Engineer: The target is a PadR-like family transcriptional regulator from Actinomycetes, or possibly one domain of it: MADKTTAARQTQWLRGVLDLAVLALLAESGEDYGYTLLQRLGEAGMPDMKAGTLYPLLNRLAADGLVRAEWRAGEGGPGRKFFALTDEGRKVLSEQGPKWTEFAKNAVAVVERGVRA

The starting design is a minibinder of 94 residues: SDDEIRKNLMKLTEEEIIKFFKYLAKKYRGGAEEFLEFLRKFTKKQLLKGLRALENYLEKNPGDETMYQVFDAVVDVLFEMYGEEVFEEYDAMQ

Structure prediction before any mutation:
Amino acid sequence: MADKTTAARQTQWLRGVLDLAVLALLAESGEDYGYTLLQRLGEAGMPDMKAGTLYPLLNRLAADGLVRAEWRAGEGGPGRKFFALTDEGRKVLSEQGPKWTEFAKNAVAVVERGVRA
Amino acid sequence: SDDEIRKNLMKLTEEEIIKFFKYLAKKYRGGAEEFLEFLRKFTKKQLLKGLRALENYLEKNPGDETMYQVFDAVVDVLFEMYGEEVFEEYDAMQ
């Protein structure tokens, strides 16, 4: 279990990749709703992810045309809002995901050299 | 009436708010737009109190799919009416 200092650092690290992470999770699931995405991000090692961070991002991604939102019928209630990638969202993920991955590999290498020194 | 309970929401306990939201979810079954329209009648403070009650409830009842639907609707209305800044306010309420 991460302490408060570690959680704060992980939140800071996440800011640089959160949009790609959300696009990637949606590509994996096809579609999902916001609370499930919040839980999946936490399970991926981001336990301090809050609704106040994720929901504004989802709306910005929708306004940018990378994600679409749809209300659908739900069992026993008024309905749920699902999010899914648009074609443009999938294009952004396919183009920027590998670039982020290469950046991350370089950052890992630098950090690992420092730790070993 | 539903409007009387809505107007007095700030006087309700979290348990009473959850009871009200369960009632509303059933009343508006399959009617997301009508439910959103009713939620737009709430004040900002009422919606934030409701959202906190929902979050606390769902933490203890993670399988309650109906109440996730209410949660999503309250979030949607809050964002629509007040923009993303309202969630900074929500986070600070803890």
């Amino acid at each position: 279990m991460a302490d408060k200092t570690t959680a704060a650092r992980q939140t800071q690290w996440l800011r640089g990749v959160l949009d790609l992470a959300v696009l990637a999770l949606l590509a994996e699931s096809g579609e999902d709703y916001g609370y499930t995405l919040l839980q999946r991000l936490g399970e991926a090692g981001m336990p301090d992810m809050k609704a106040g961070t994720l929901y504004p991002l989802l709306n910005r991604l929708a306004a940018d045309g990378l994600v679409r939102a749809e209300w659908r019928a739900g069992e026993g209630g008024p309905g749920r809002k699902f999010f899914a990638l648009t074609d443009e969202g999938r294009k952004v993920l396919s183009e920027q995901g590998p670039k982020w991955t290469e950046f991350a590999k370089n950052a890992v290498a630098v950090v690992e050299r420092g730790v070993r020194a | 009436s539903d409007d009387e309970i809505r107007k007095n929401l700030m006087k309700l306990t979290e348990e009473e708010i959850i009871k009200f939201f369960k009632y509303l979810a059933k009343k508006y079954r399959g009617g997301a737009e009508e439910f959103l329209e009713f939620l737009r009648k709430f004040t900002k403070k009422q919606l934030l109190k409701g959202l906190r009650a929902l979050e606390n409830y769902l933490e203890k009842n993670p399988g309650d799919e109906t109440m996730y639907q209410v949660f999503d609707a309250v979030v949607d209305v809050l964002f629509e009416m007040y923009g993303e800044e309202v969630f900074e306010e929500y986070d600070a309420m803890q």

Where do they meet?

Analyst: All structures and binding outcomes here are computed rather than measured. The target offers a helical surface around Tyr35, Tyr55, Pro56 and Arg60, strand residues Trp71, Arg80 and Lys81, and a glycine-rich loop containing Pro78. The binder lays its fifth helix across this site, with neighboring helices and a loop alongside.

Engineer: Take A32P+E55D. The binder's Ala32, in helix 3, touches the target's Trp71 and Pro78 and forms a backbone hydrogen bond with Pro78. Its Glu55, in helix 4, has no lasting contact.

Analyst: Predicted binding is about the same, so the starting design stays. Pro32 keeps the packing but, having no amide hydrogen, loses the hydrogen bond. Asp55 also stays clear of the target.

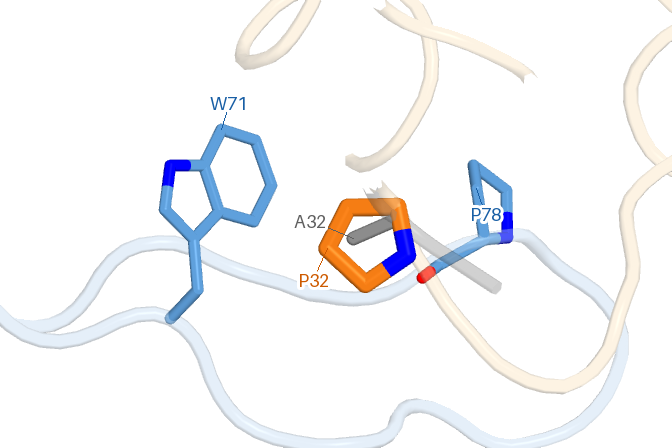
A32P is shown with the target's Trp71 and Pro78, with the old side chain gray, the new one orange and target residues blue. In every panel, a dashed line is a polar contact in that particular model; the text counts only contacts that most of the models share.

Engineer: What about A73L+F79W, both in helix 5? The binder's Ala73 only grazes the target's Trp71, and its Phe79 rests on the target's Asn59.

Analyst: This is expected to enhance affinity greatly, and it becomes the best design so far. Leu73 packs against the target's Trp71 and Pro78, while Trp79 covers the target's Asn59 and Arg60. The larger side chains probably bury more surface, though their contributions can't be separated. The binder's Glu55 and Glu59 also pick up polar contacts with the target.

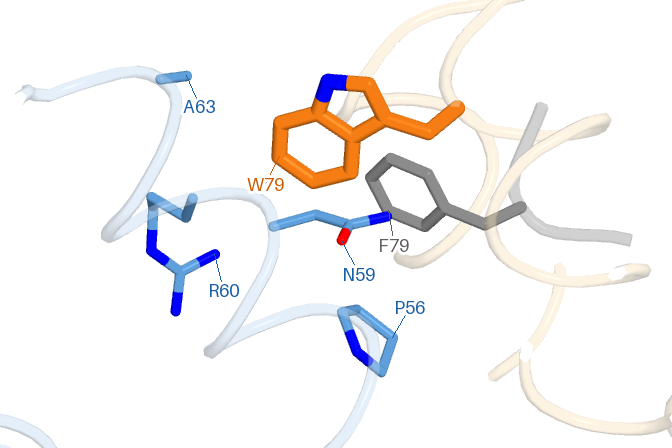
F79W is shown with the target's Pro56, Asn59, Arg60 and Ala63.

Engineer: Building on that, consider G31V+D72L. The binder's loop residue Gly31 forms a backbone hydrogen bond with the target's Pro78, and Asp72, in helix 5, lies against the target's Tyr55 and Trp71.

Analyst: Predicted affinity hardly moves, and neither replacement is kept. Val31 preserves the backbone bond. Leu72 touches the same rings plus the target's Lys81, so extra contact needn't bring a net gain.

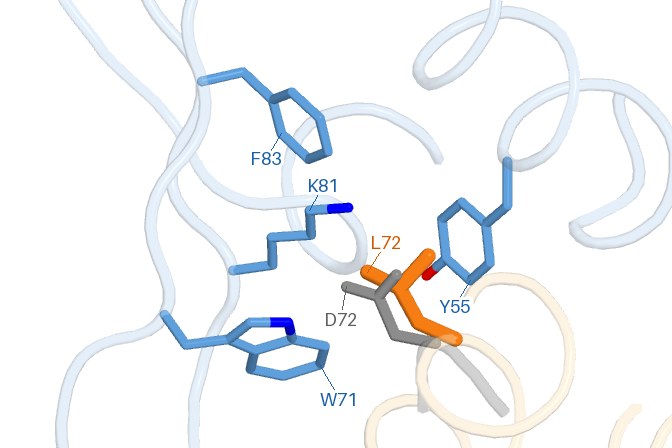
D72L is shown with the target's Tyr55, Trp71, Lys81 and Phe83.

Engineer: And A25L+G63L? The binder's Ala25, in helix 2, brushes the target's Gly77 and Pro78, and its loop residue Gly63 brushes the target's Tyr35.

Analyst: Predicted binding is much weaker. Leu25 reaches the target's Pro78 and Leu63 makes no stable contact, while the binder's Gly30 and Gly31 lose their backbone bonds to the target loop. Bulk at 25 may displace that loop, or the binder may need glycine's flexibility at 63.

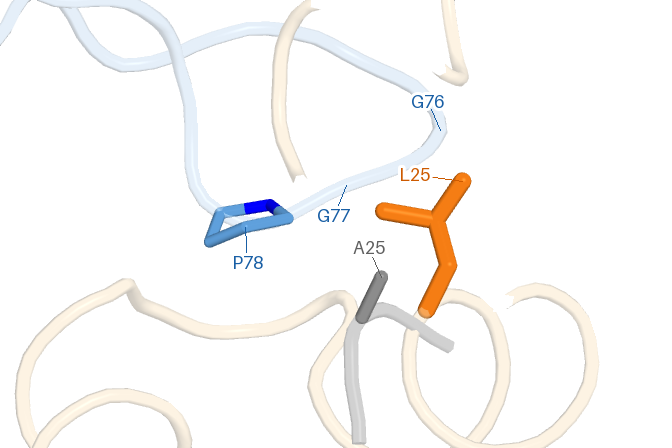
A25L is shown with the target's Gly76, Gly77 and Pro78.

Engineer: How does F71S+F87Y fare? The binder's Phe71, in helix 5, sits on the target's Ala51, Gly52 and Tyr55. Its Phe87, in helix 6, sits on the target's Pro56.

Analyst: The pair is expected to reduce affinity sharply. Tyr87 keeps Pro56 and adds the target's Gly52, but Ser71 no longer engages the target. Losing a ring from that flat, largely nonpolar patch is a plausible cause, though not an isolated one.

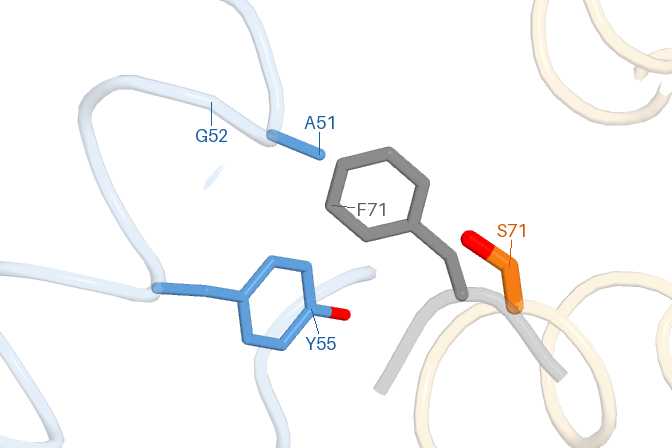
F71S is shown with the target's Ala51, Gly52 and Tyr55.

Engineer: In V75Q, the binder's Val75 in helix 5 starts out against the target's Tyr55 and Pro56. What happens?

Analyst: Predicted binding is weaker. Gln75 holds Tyr55 but lets go of Pro56, and the binder's Glu55 and Glu59 lose their polar contacts. A compact hydrophobic side chain probably fits against those rings better than a long polar one.

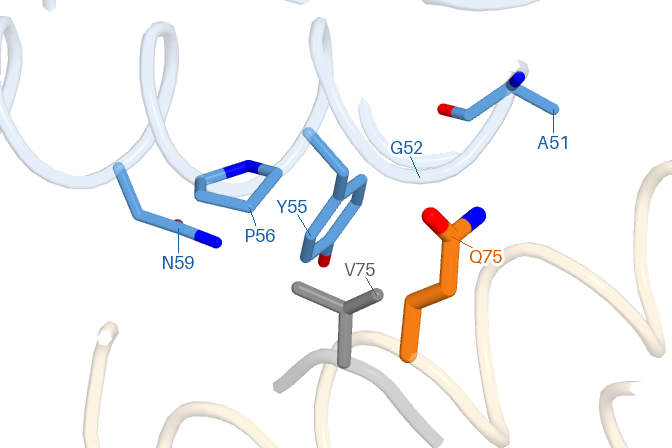
V75Q is shown with the target's Ala51, Gly52, Tyr55, Pro56 and Asn59.

Engineer: Now E65R, in helix 5. The binder's Glu65 packs against the target's Tyr33 and Tyr35, hydrogen-bonds to Tyr33 and forms a salt bridge with the target's Arg80.

Analyst: Expected affinity falls steeply. Arg65 holds none of those contacts, and other parts of the interface shift. The charge reversal likely turns attraction to Arg80 into repulsion.

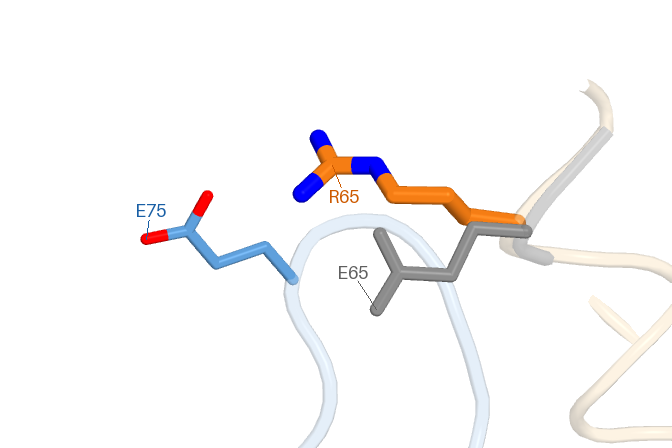
E65R is shown near the target's Glu75, with the old binder laid onto the new pose.

Engineer: What of F87L, replacing the binder ring that rests on the target's Pro56?

Analyst: Predicted binding is far weaker. Leu87 touches the target's Tyr55 instead, and the binder's Glu55 and Glu59 lose their partners. Aromatic faces stack well on proline, so hydrophobicity alone may not hold this end of the binder in place.

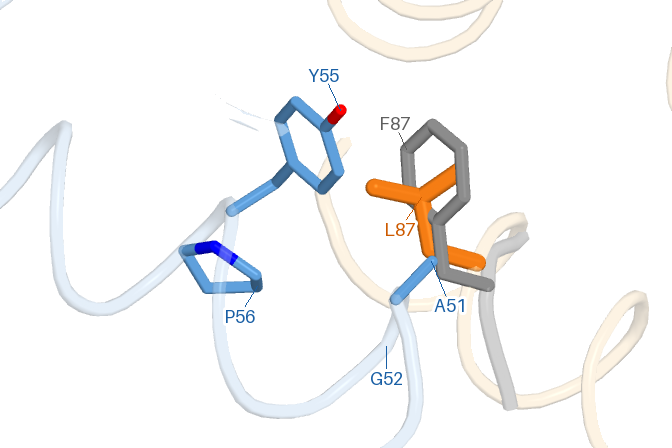
F87L is shown with the target's Ala51, Gly52, Tyr55 and Pro56, with the old binder laid onto the new pose.

Engineer: Then E59I+F87Y. The binder's Glu59, in helix 4, forms a salt bridge with the target's Lys50, and Phe87 again starts on the target's Pro56.

Analyst: This variant is expected to reduce affinity. Tyr87 stays on Pro56, whereas Ile59 has no steady partner. The missing salt bridge could be responsible, but so could the added hydroxyl, since both variants with Tyr87 have weaker predicted binding.

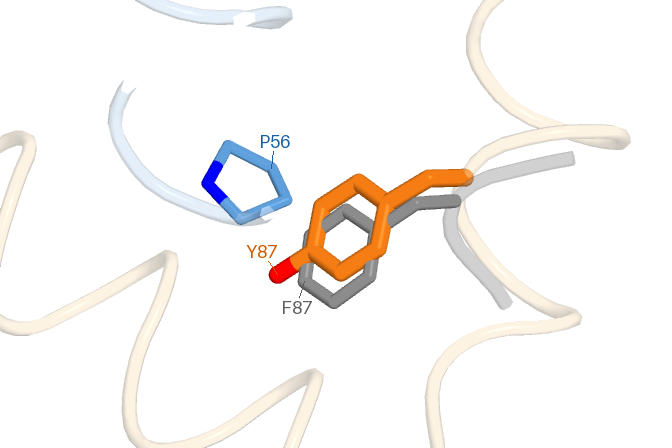
F87Y is shown with the target's Pro56.

Engineer: How about F71A+E84M? The binder's Phe71 covers the target's Ala51, Gly52 and Tyr55, and Glu84, in helix 6, forms a salt bridge with the target's Arg60.

Analyst: Predicted affinity drops a long way. Met84 packs on the target's Pro56 and Arg60 but can't pair charges, and Ala71 falls short of the target. As with serine, a small residue at 71 probably leaves a gap, though the lost bridge may add to the cost.

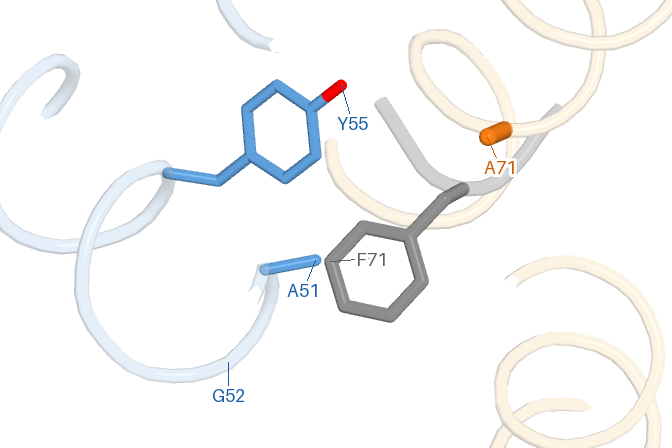
F71A is shown with the target's Ala51, Gly52 and Tyr55.

Engineer: L36F replaces a binder leucine in helix 3 that now only skims the target's Trp71. What follows?

Analyst: Much weaker predicted binding. Phe36 makes no lasting target contact, and the contacts don't explain a loss of this size. The ring might disturb the binder's own packing.

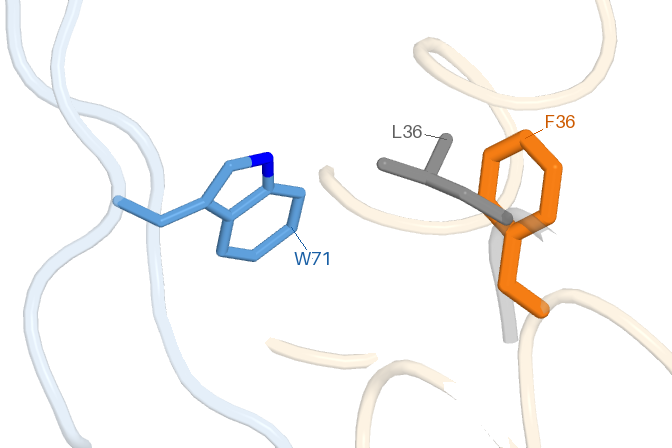
L36F is shown with the target's Trp71.

Engineer: Consider F35V+Y68R. The binder's Phe35, in helix 3, lies on the target's Pro78. Its Tyr68, in helix 5, spans the target's Tyr35, Leu38, Ala51 and Tyr55.

Analyst: Together they are expected to reduce affinity greatly. Val35 hardly reaches Pro78, Arg68 retains only the target's Tyr35, and the binder's Gly31 loses its backbone bond. Each replacement strips an aromatic ring from a mostly nonpolar surface, so either could be the cause.

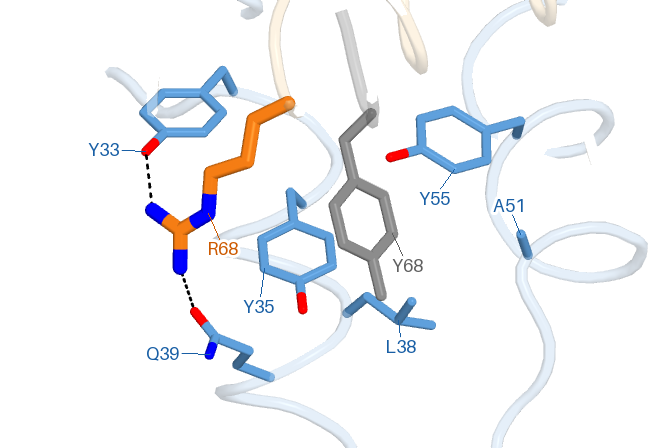
Y68R is shown with the target's Tyr33, Tyr35, Leu38, Gln39, Ala51 and Tyr55.

Engineer: And E55N? In the best design so far, the binder's Glu55 hydrogen-bonds to the backbone of the target's Gly52.

Analyst: Predicted binding weakens greatly. Asn55 just grazes Gly52, and the binder's Asp76 loses contacts with the target's Trp71 and Lys81. The shorter, neutral side chain probably can't sustain the bond. Shortening to aspartate seems harmless in the starting design, but there the bond is absent.

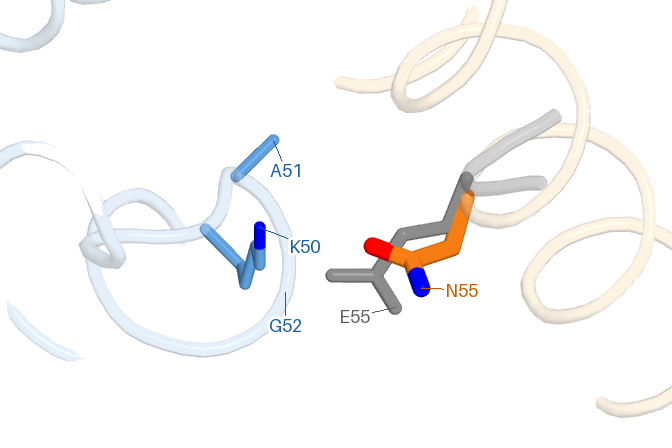
E55N is shown with the target's Lys50, Ala51 and Gly52.

Engineer: Next is E59K+E65L. The binder's Glu59 pairs with the target's Lys50, and Glu65 with the target's Arg80, Tyr33 and Tyr35.

Analyst: The expected loss of affinity is large. Lys59 finds no partner and Leu65 only brushes Tyr33, so both salt bridges go. With E65R, this suggests that the target's basic residues favor acids opposite them, although position 59 is never changed alone.

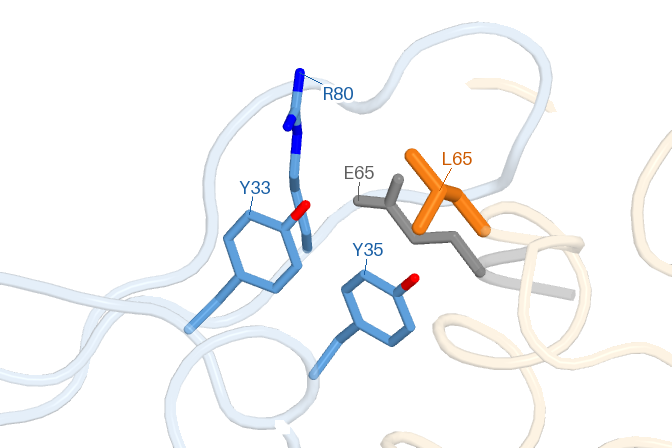
E65L is shown with the target's Tyr33, Tyr35 and Arg80.

Engineer: What does F71L+F87K do? These binder rings cover the target's Ala51, Gly52 and Tyr55, and its Pro56, respectively.

Analyst: It makes predicted binding much weaker. Leu71 moves to the target's Tyr35, and Lys87 scarcely touches the target's Gly52. The rings may help set how the binder sits, though leucine at 71 can't be judged apart from the lysine.

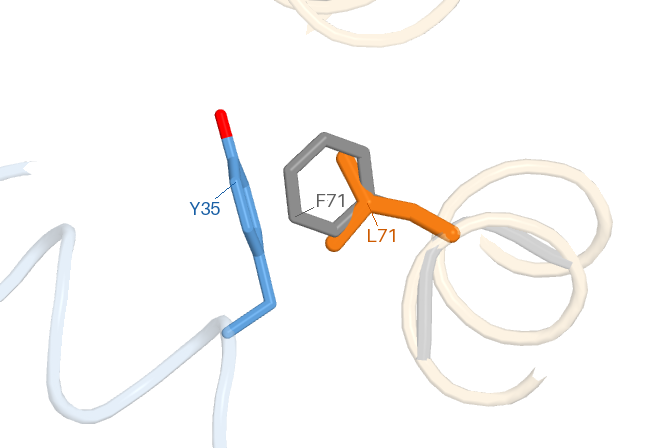
F71L is shown with the target's Tyr35, with the old binder laid onto the new pose.

Engineer: Take F35N+L36A. The binder's Phe35 rests on the target's Pro78, and Leu36 is at the edge of the target's Trp71.

Analyst: Affinity is expected to fall substantially. Asn35 still touches Pro78 and Ala36 has no stable contact, but the binder's Arg29, Gly30 and Gly31 lose contacts with the target loop. The original hydrophobic pair may support the binder loop that makes them.

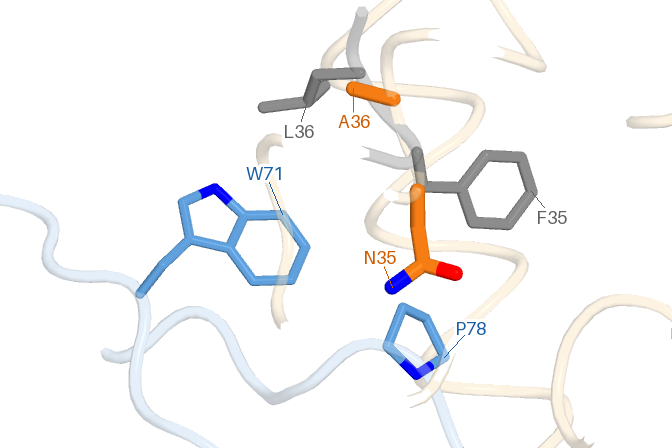
F35N+L36A is shown with the target's Trp71 and Pro78.

Engineer: And D72S, where the binder's Asp72 lies against the target's Tyr55 and Trp71?

Analyst: Predicted binding is stronger, and this becomes the best design so far. Ser72 touches only Tyr55, so added contact doesn't explain it. A small neutral residue may avoid burying a charge beside those rings. Leucine also removes the charge, without a gain alongside G31V, so size may matter too.

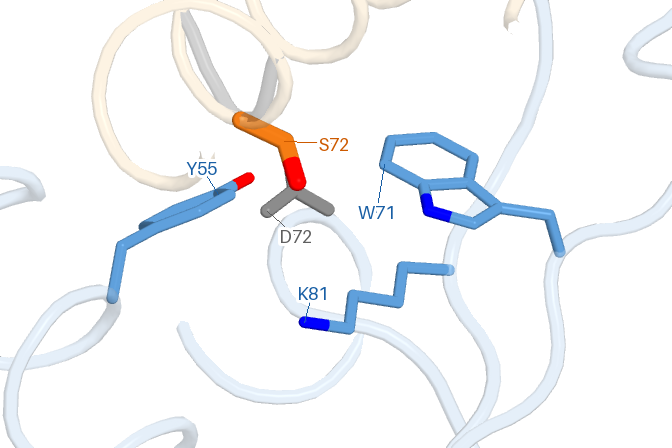
D72S is shown with the target's Tyr55, Trp71 and Lys81.

Engineer: Which design is best overall?

Analyst: The one carrying D72S+A73L+F79W, with a confidently modelled interface and far stronger predicted binding than the start: SDDEIRKNLMKLTEEEIIKFFKYLAKKYRGGAEEFLEFLRKFTKKQLLKGLRALENYLEKNPGDETMYQVFSLVVDVLWEMYGEEVFEEYDAMQ

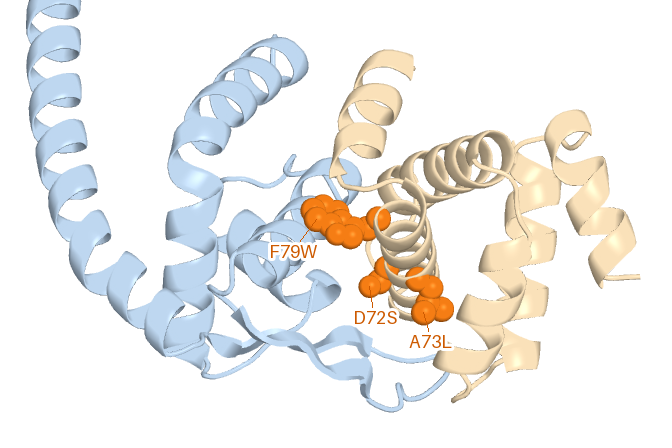
The whole final complex is shown with the target pale blue, the binder pale orange and side chains that differ from the start as orange spheres.

Engineer: So what does this target want from a binder?

Analyst: The predictions favor a largely hydrophobic face on binder helix 5. Aromatic Tyr68 and Phe71 and compact Val75 surround the target's Tyr55, with small, neutral Ser72 beside them. Leu73 meets the target's Trp71 and Pro78, and Trp79 covers its Pro56, Asn59 and Arg60, though these replacements are supported only as a pair. Outside that helix, the predictions favor binder phenylalanines at 87 and 35, against the target's Pro56 and Pro78.

At the rim, they favor the binder's Glu65 facing the target's Arg80 and Tyr33, and its Glu55 reaching the target's Gly52 backbone. The binder's Gln69 and backbone at 30 to 32 hold the target's glycine-rich loop, while its Asp76 pairs with the target's Lys81.

They disfavor shrinking the interface aromatics, putting a long polar residue at binder position 75, or giving up the acids at 55 and 65. Adding bulk at barely contacting positions also needs care, since it accompanies the large predicted gain at 73 but large predicted losses at 36 and at 25 with 63.